# Fitting a nanobody to an acidic, partly hydrophobic surface

A site that mixes carboxylates with exposed nonpolar side chains poses a chemical problem: a binder must cover the nonpolar groups without stripping water from charges that have no partner. The TfoX N-terminal domain protein from Collimonas presents such a site, built largely from helices, and the binder here is a nanobody. All structures and binding outcomes below are computed predictions, not experimental measurements.

Target sequence: MSRNDAIIDYIRELLEPFGAISARRMFGGYGIYHDSVMIGLVADSTLFLKTDELTRPQFAAAGCRPFVTESKGKPIEMSYWSAPEDAMDSANAMTPWARLAYAAAVRKANAKPAPKASKTRSR

Starting nanobody: QVKLEESGGGSVQAGGSLRLSCAASGHISRIYVMGWFRQVPGKEREGVARIRSSDGRTWYADSVRDRFTISQDNAKNTVYLQMNSLKLEDTAIYYCTLIQGDPNRRTRLELVWGQGTQVTVSS

Modelled complex:
């Protein structure tokens, strides 16, 4: 069991009131799943939670930062943002943020219908 | 920096008992998780037991449930692992762990490993 597995155990306990999670290995970290959707990721021992346009302002107001991978050239904007510092201190504090992450993940999964004529907007 | 000092390992016959201790020193936050992992040569490390400092909530691997008991002395930042009814399969290097928020970046988790202590169970 690696260093990352011990961190996953901690994150599982932190998310316990929210619900069960599973982890899958990814490049340099883990993807965190609930109800078969990815709600977060762990990279560099840091938990990042799924956001979207509806929830991202709350994360920004809490001082959270987007997950950024260093690739050749520019940083890449990601829809995953760090968890608030206060949320890392207790499962009760983390739960509302985990619910926001799950809601964002579900909205993304539901927003991918087959393409069809829309009113005048493009996505 | 955090240091973990382990003690209590050794050799014992099957059916016997051992008690491991692990004391944490250095910068220790109010909320942390301590516990043990073990490693059999040629296999990955596996979690054995952990305890959360704030409320004493414990977790045990199924293979040790009802035989091992983890406890804590929060005044000394020390945890104990009482290992009863030891089996040949419990032979391993036991590593104390501590996980807490990084004092400089609380959204990042710090995982500290002890040096490891050998437990050998013979028939």
């Amino acid at each position: 069991m690696s260093r990352n597995d011990a961190i996953i155990d901690y994150i599982r306990e932190l998310l316990e009131p929210f619900g069960a999670i599973s982890a899958r290995r990814m490049f340099g970290g883990y993807g965190i799943y609930h109800d078969s959707v990815m709600i977060g990721l762990v990279a560099d021992s840091t938990l990042f939670l799924k956001t979207d346009e509806l929830t991202r302002p709350q994360f920004a107001a809490a001082g959270c930062r987007p997950f950024v991978t260093e690739s050749k050239g520019k940083p890449i904007e990601m829809s995953y943002w760090s968890a608030p510092e206060d949320a890392m201190d207790s499962a009760n504090a983390m739960t509302p943020w985990a619910r926001l992450a799950y809601a964002a993940a579900v909205r993304k999964a539901n927003a991918k219908p087959a393409p069809k004529a829309s009113k005048t907007r493009s996505r | 920096q955090v240091k973990l000092e382990e003690s209590g390992g050794g050799s014992v016959q099957a059916g016997g008992s051992l008690r491991l201790s692990c004391a944490a020193s250095g910068h220790i936050s109010r909320i942390y998780v301590m516990g043990w992992f073990r490693q059999v040569p040629g296999k990955e490390r596996e979690g054995v037991a952990r305890i959360r400092s704030s409320d004493g909530r414990t977790w045990y691997a199924d293979s040790v449930r009802d035989r091992f008991t983890i406890s804590q002395d929060n005044a000394k930042n020390t945890v104990y692992l009482q290992m009863n009814s030891l089996k040949l399969e419990d032979t391993a290097i036991y590593y104390c762990t501590l996980i807490q928020g990084d004092p400089n970046r609380r959204t990042r988790l710090e995982l500290v490993w002890g040096q490891g202590t050998q437990v050998t169970v013979s028939s």

Numbering is sequential along each chain and follows no antibody scheme. Residues belong to the binder unless identified as the target's.

In the starting model, Val33 of CDR1 and Ile99 and Leu109 of CDR3 gather around target Tyr10. Arg50 and Arg57 of CDR2 face target Asp9, Glu13 and Glu16, while Arg106 and Arg108 of CDR3 pair with target Asp89 and Asp44, respectively. Each design is made from, and compared with, the best one so far, called the reference.

## CDR3 beside target Glu85 and Asp89

The replacement p.Gly101Arg gives a predicted gain. Glycine makes no lasting contact, whereas arginine forms a salt bridge with target Asp89, hydrogen-bonds to the backbone of target Glu85 and lies against target Met88. Its reach and positive charge probably suit this acidic patch. Nearby, Thr107 loses contact with target Glu85. This design becomes the reference.

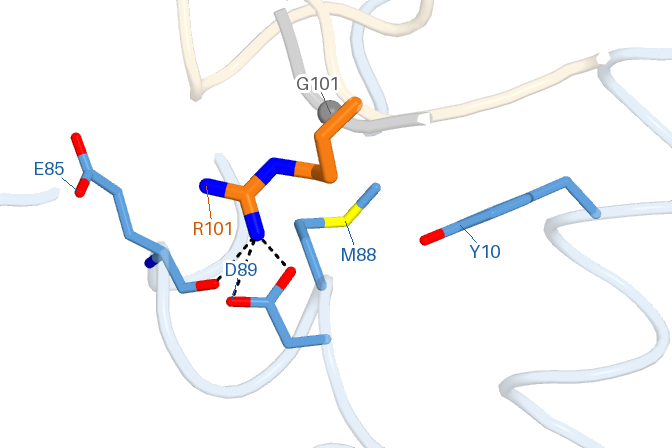
The p.Gly101Arg replacement, with the old residue gray, the new side chain orange, and target Tyr10, Glu85, Met88 and Asp89 blue. The close-ups each come from a single predicted structure, whose polar contacts are dashed; some don't hold up in repeat predictions, and the text doesn't count them.

At the same position, p.Arg101Tyr is predicted to be severely damaging. The binder can no longer be placed reliably, so the contacts of tyrosine are unknown. A neutral ring cannot reproduce the salt bridge to target Asp89, although glycine also lacks a charge, so bulk may add to the problem. Arg101 stays.

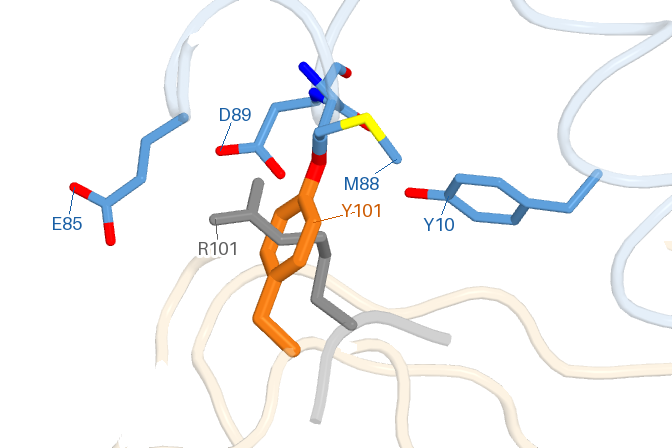
The p.Arg101Tyr replacement beside target Tyr10, Glu85, Met88 and Asp89.

## CDR3 against the target's first helix

With p.Leu111Tyr, the design ranks worse and is set aside. Leucine and tyrosine both rest against target Ala6 and Ile7, so the contacts do not explain the loss. A larger ring with a polar tip may fit this small aliphatic surface less well.

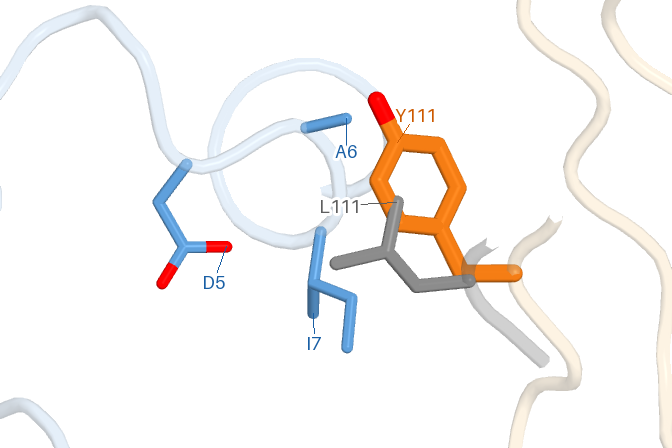
The p.Leu111Tyr replacement with target Asp5, Ala6 and Ile7.

The replacement p.Leu109Met is predicted to be tolerated, with essentially no change in rank. Leucine touches target Tyr10 and Met88 and shares a backbone hydrogen bond with target Ser45. Flexible methionine preserves these interactions and also reaches target Ile7, Ile11 and Thr46. Wider contact brings no evident advantage, and the reference keeps leucine.

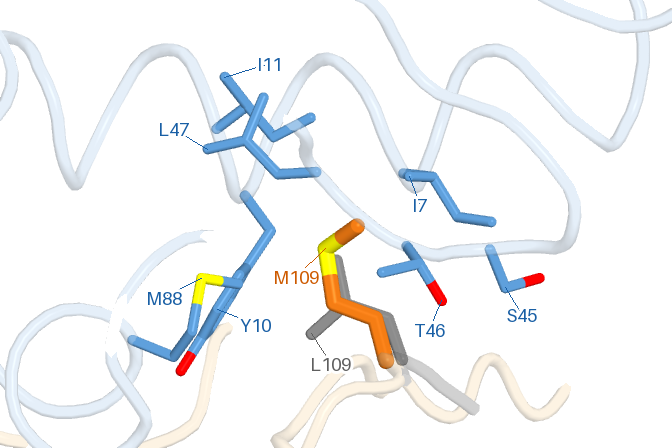
The p.Leu109Met replacement among target Ile7, Tyr10, Ile11, Ser45, Thr46 and Met88.

## The CDR2 arginines and the CDR3 contact surface

Combining p.Arg50Ser/p.Arg57Phe/p.Leu109Gly/p.Leu111Met produces a large predicted loss. No dependable complex emerges. The replacements remove the charges that pair Arg50 with target Asp9 and Glu13, and Arg57 with target Glu16. They also delete the leucine side chain beside target Tyr10 and Met88 and alter the one beside target Ala6 and Ile7. Their effects cannot be separated, and none is kept.

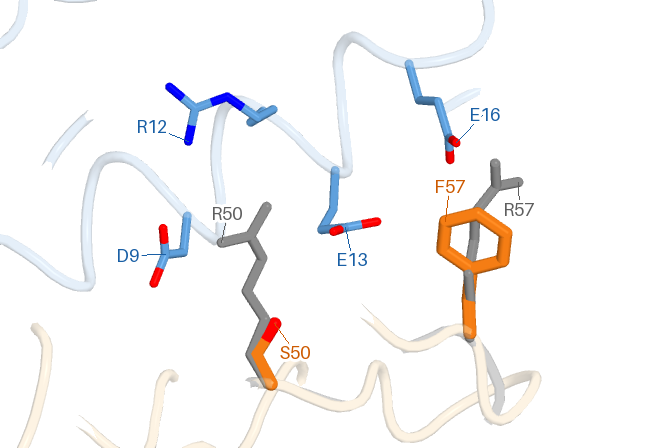
The p.Arg50Ser/p.Arg57Phe replacements laid onto the earlier design's pose, with target Asp9, Arg12, Glu13 and Glu16.

After p.Arg57Lys, predicted binding is about the same. Arginine pairs with target Glu16, while lysine pairs with target Glu13, roughly a helical turn away. The charge finds a different partner without apparent benefit, and the reference is unchanged.

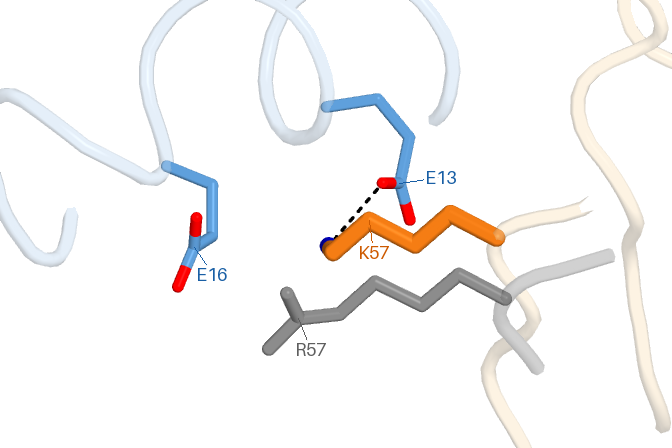
The p.Arg57Lys replacement near target Glu13 and Glu16.

The design carrying p.Arg52Lys/p.Gln100Lys/p.Arg106Tyr/p.Leu109Tyr ranks far worse. Its placement is too uncertain to assign contacts. In the reference, Arg52 of CDR2 engages the carboxylate and backbone of target Glu13, Arg106 leans on target Glu85, Leu109 meets target Tyr10 and Met88, and Gln100 has no regular partner. Crowding by Tyr109 or poorer hydrogen bonding by Lys52 could contribute, but neither is isolated. The set is discarded.

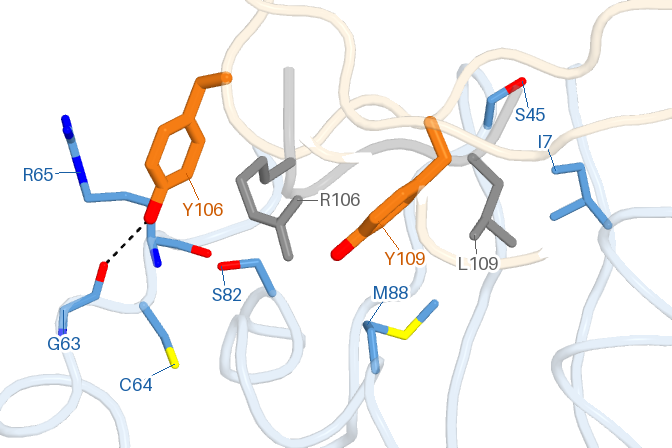
The p.Arg106Tyr/p.Leu109Tyr replacements with target residues including Ile7, Ser45, Ser82 and Met88.

## The CDR1 and CDR3 loops

Together, p.Ile28Leu/p.Asp102Ser/p.Asn104Gly/p.Arg106Gly are predicted to be advantageous. Position 28 in CDR1 and positions 102 and 104 in CDR3 make no persistent target contact before or after. Gly106 only grazes target Glu85, where arginine rests in the reference. Meanwhile, Arg101 exchanges its hydrogen bond to the backbone of target Glu85 for a salt bridge with that residue, and Thr107 settles against target Glu85 and Met88.

Removing a negative charge near an acidic surface may help, as may the freedom that glycine gives a loop, but no single replacement can take the credit. All four enter the new reference.

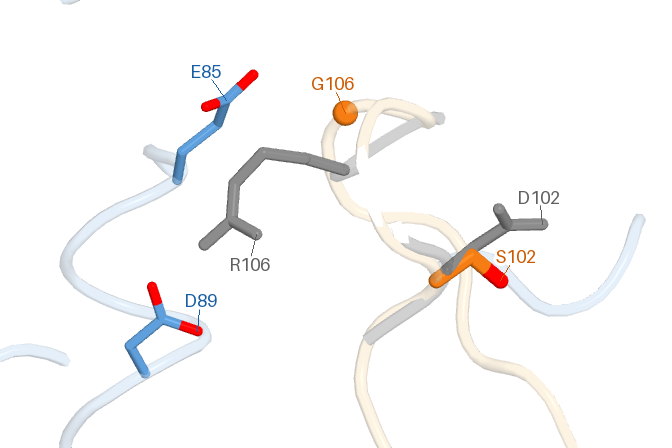
The p.Asp102Ser/p.Arg106Gly replacements with target Glu85 and Asp89.

Predicted binding is far weaker with p.Val33Ile/p.Ile99Gly/p.Thr107Ile/p.Leu109Arg. The model finds no convincing arrangement of the complex. In the reference, Val33, Ile99 and Leu109 all touch target Tyr10, and Thr107 meets target Glu85 and Met88. Glycine at 99 may leave a cavity and arginine at 109 may bury a charge among nonpolar groups, though the individual costs are unknown. The reference stands.

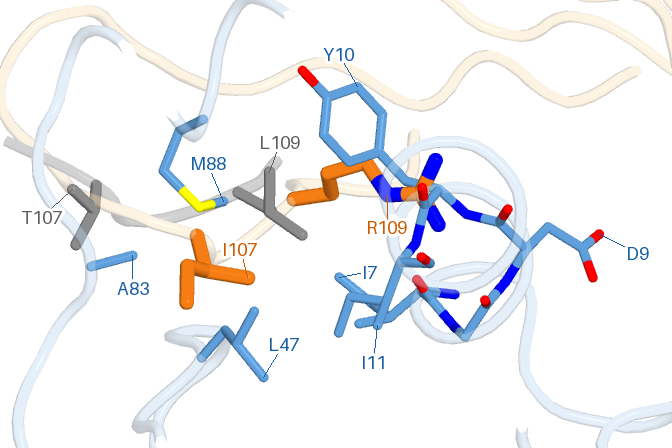
The p.Thr107Ile/p.Leu109Arg replacements laid onto the earlier design's pose, with target residues including Ile7, Tyr10, Ile11 and Met88.

## Charged contacts around the nonpolar patch

On its own, p.Arg52Ser is predicted to be harmful. The salt bridge to target Glu13 disappears, and the short, neutral serine finds no steady partner. This suggests that the ion pair is useful, and Arg52 is retained.

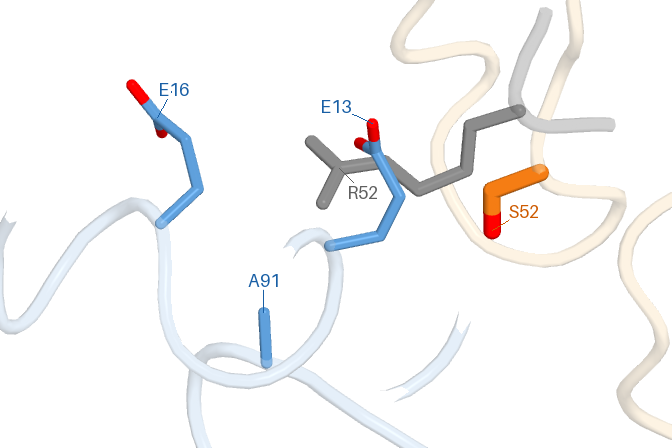
The p.Arg52Ser replacement with target Glu13, Glu16 and Ala91.

In CDR3, p.Arg101Ser brings a large predicted loss. Arginine bridges target Glu85 and Asp89 and lies along target Met88, whereas serine merely brushes that methionine. The missing charge and reach are the likely cause, and serine is not adopted.

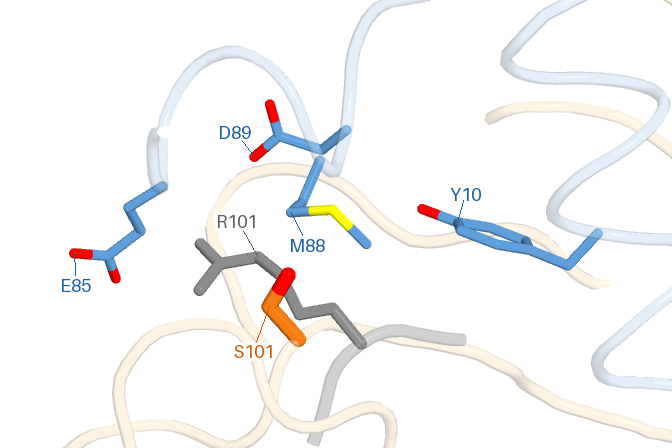
The p.Arg101Ser replacement near target Tyr10, Glu85, Met88 and Asp89.

With p.Arg101Thr, predicted binding is weaker than for the reference. Threonine likewise loses the salt bridges and only skims target Met88. The contacts do not show why it costs less than serine, but every comparison at this position is consistent with a preference for a long, positive side chain. Arg101 again stays.

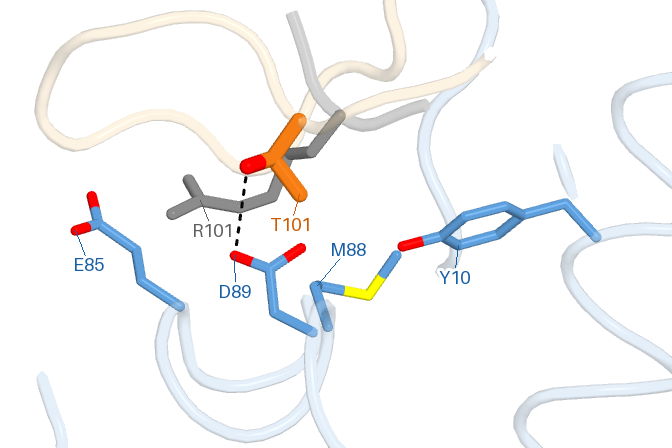
The p.Arg101Thr replacement near target Tyr10, Glu85, Met88 and Asp89.

The combination p.Arg57Glu/p.Ile99Trp/p.Arg101Met/p.Arg108Asn is predicted to be very harmful. It yields no trustworthy binding geometry. Glu57 puts a negative charge where arginine pairs with target Glu16, and Trp99 adds bulk beside target Tyr10. Met101 cannot form salt bridges with target Glu85 and Asp89, nor Asn108 with target Asp44. Repulsion, crowding and lost ion pairs are all plausible contributors, and nothing is carried forward.

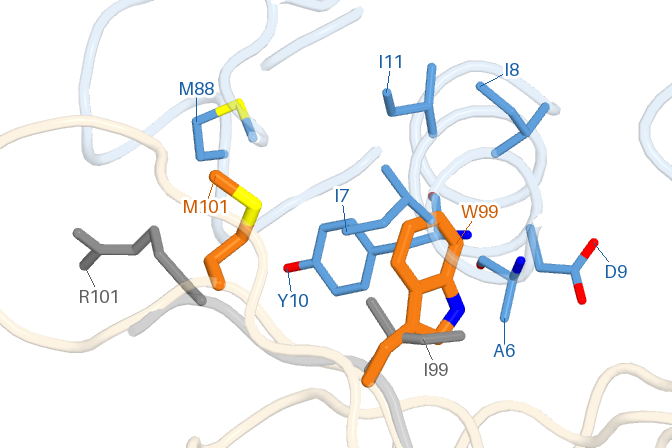
The p.Ile99Trp/p.Arg101Met replacements laid onto the earlier design's pose, with target Ala6 through Ile11 and Met88.

In CDR2, p.Arg57Met is predicted to be harmless, ranking about level with the reference. The salt bridge to target Glu16 is lost, and methionine establishes no regular contact in its place. That ion pair apparently adds little, perhaps because water solvates its charges nearly as well as they stabilize each other. The reference keeps arginine.

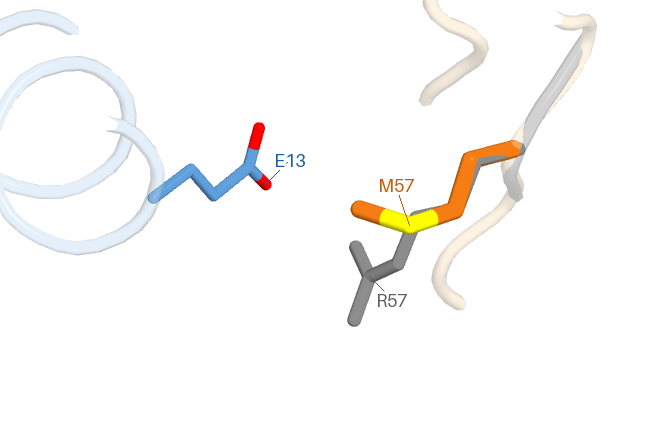
The p.Arg57Met replacement near target Glu13, with the old binder laid onto the new pose.

## Along the target helix from Ile7 to Glu16

The replacement p.Ile99Leu gives a large predicted gain. Isoleucine touches target Tyr10, while leucine reaches target Ile7 as well. CDR1 also engages differently: Tyr32 comes against target Tyr10 and Met88, and Arg30 forms a salt bridge with target Asp89. In exchange, Ile31 leaves target Asp89, Arg101 leaves target Met88, and Leu109 leaves target Tyr10.

Leucine and isoleucine are isomers, so the effect probably comes from shape. Moving the branch one carbon farther from the backbone may let the neighboring loops seat more favorably. This design becomes the reference.

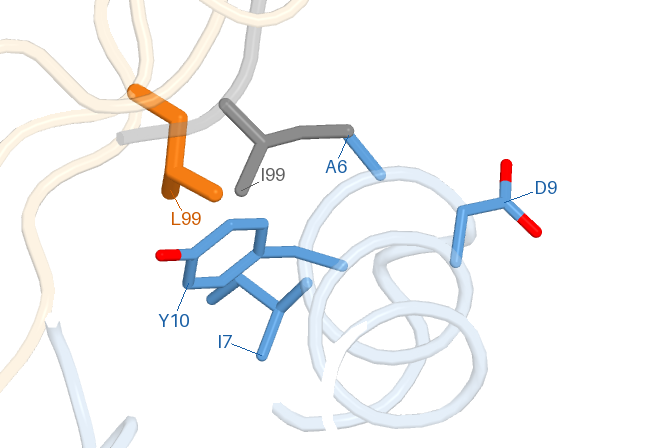
The p.Ile99Leu replacement beside target Ala6, Ile7, Asp9 and Tyr10.

Introducing p.Arg57Ser leaves predicted binding essentially unchanged. Serine gives up the salt bridge to target Glu16 and gains no stable contact. As with lysine and methionine, the result suggests that this pairing is dispensable. The reference remains as it is.

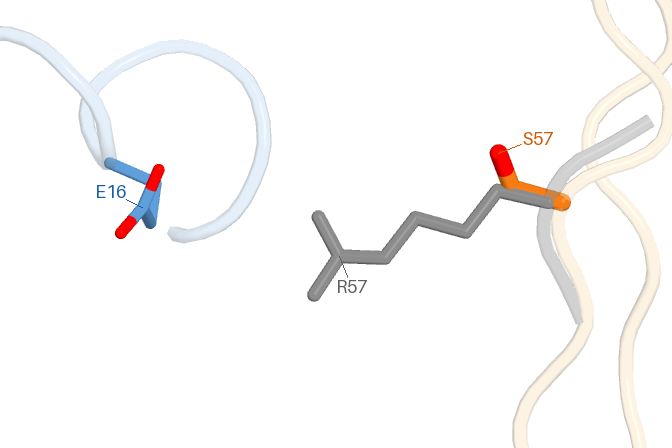
The p.Arg57Ser replacement with target Glu16.

## CDR1 between target Tyr10 and Asp89

The design with p.Tyr32Ser ranks far worse. Tyrosine lies against target Tyr10, Met88 and Asp89 and hydrogen-bonds to that aspartate, while serine holds none of these contacts. The binder shifts, bringing Ile31 back to target Asp89 and Leu109 back to target Tyr10. Tyrosine probably suits this spot because its ring covers nonpolar surface while its hydroxyl can reach a carboxylate. Tyr32 is kept.

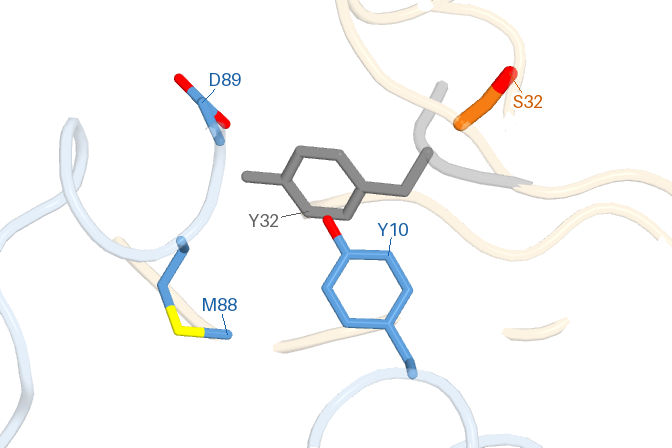
The p.Tyr32Ser replacement with target Tyr10, Met88 and Asp89.

## The whole interface

The best design overall carries p.Ile28Leu/p.Ile99Leu/p.Gly101Arg/p.Asp102Ser/p.Asn104Gly/p.Arg106Gly. It ranks far better than the starting nanobody, and its interface is predicted with confidence.

Final nanobody: QVKLEESGGGSVQAGGSLRLSCAASGHLSRIYVMGWFRQVPGKEREGVARIRSSDGRTWYADSVRDRFTISQDNAKNTVYLQMNSLKLEDTAIYYCTLLQRSPGRGTRLELVWGQGTQVTVSS

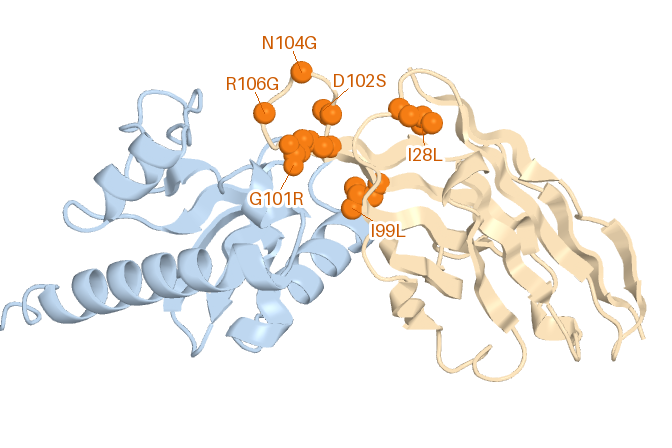
The whole final complex, with the target pale blue, the binder pale orange, and side chains that differ from the start as orange spheres.

The predictions favor a closely fitted nonpolar center over target Ile7, Tyr10 and Met88. Leucine is preferred to isoleucine at 99, and tyrosine to serine at 32. Position 109 accepts leucine or methionine, each keeping the backbone hydrogen bond to target Ser45, while 111 does better with leucine than tyrosine.

Around that center, they favor long, positive side chains at particular acids: Arg101 at target Glu85 and Asp89, and Arg52 at target Glu13. Arg30, Arg50 and Arg108 also form modelled salt bridges, although none is tested alone. Position 57 is permissive, accepting lysine, methionine or serine. Small, neutral residues at 102, 104 and 106 are supported only as a group, together with Leu28.

The predictions argue against serine at 32 or 52 and against neutral substitutes for Arg101. They also disfavor combinations that put glycine, a charge or a bulky ring at 99 or 109 while changing other contacts at the same time.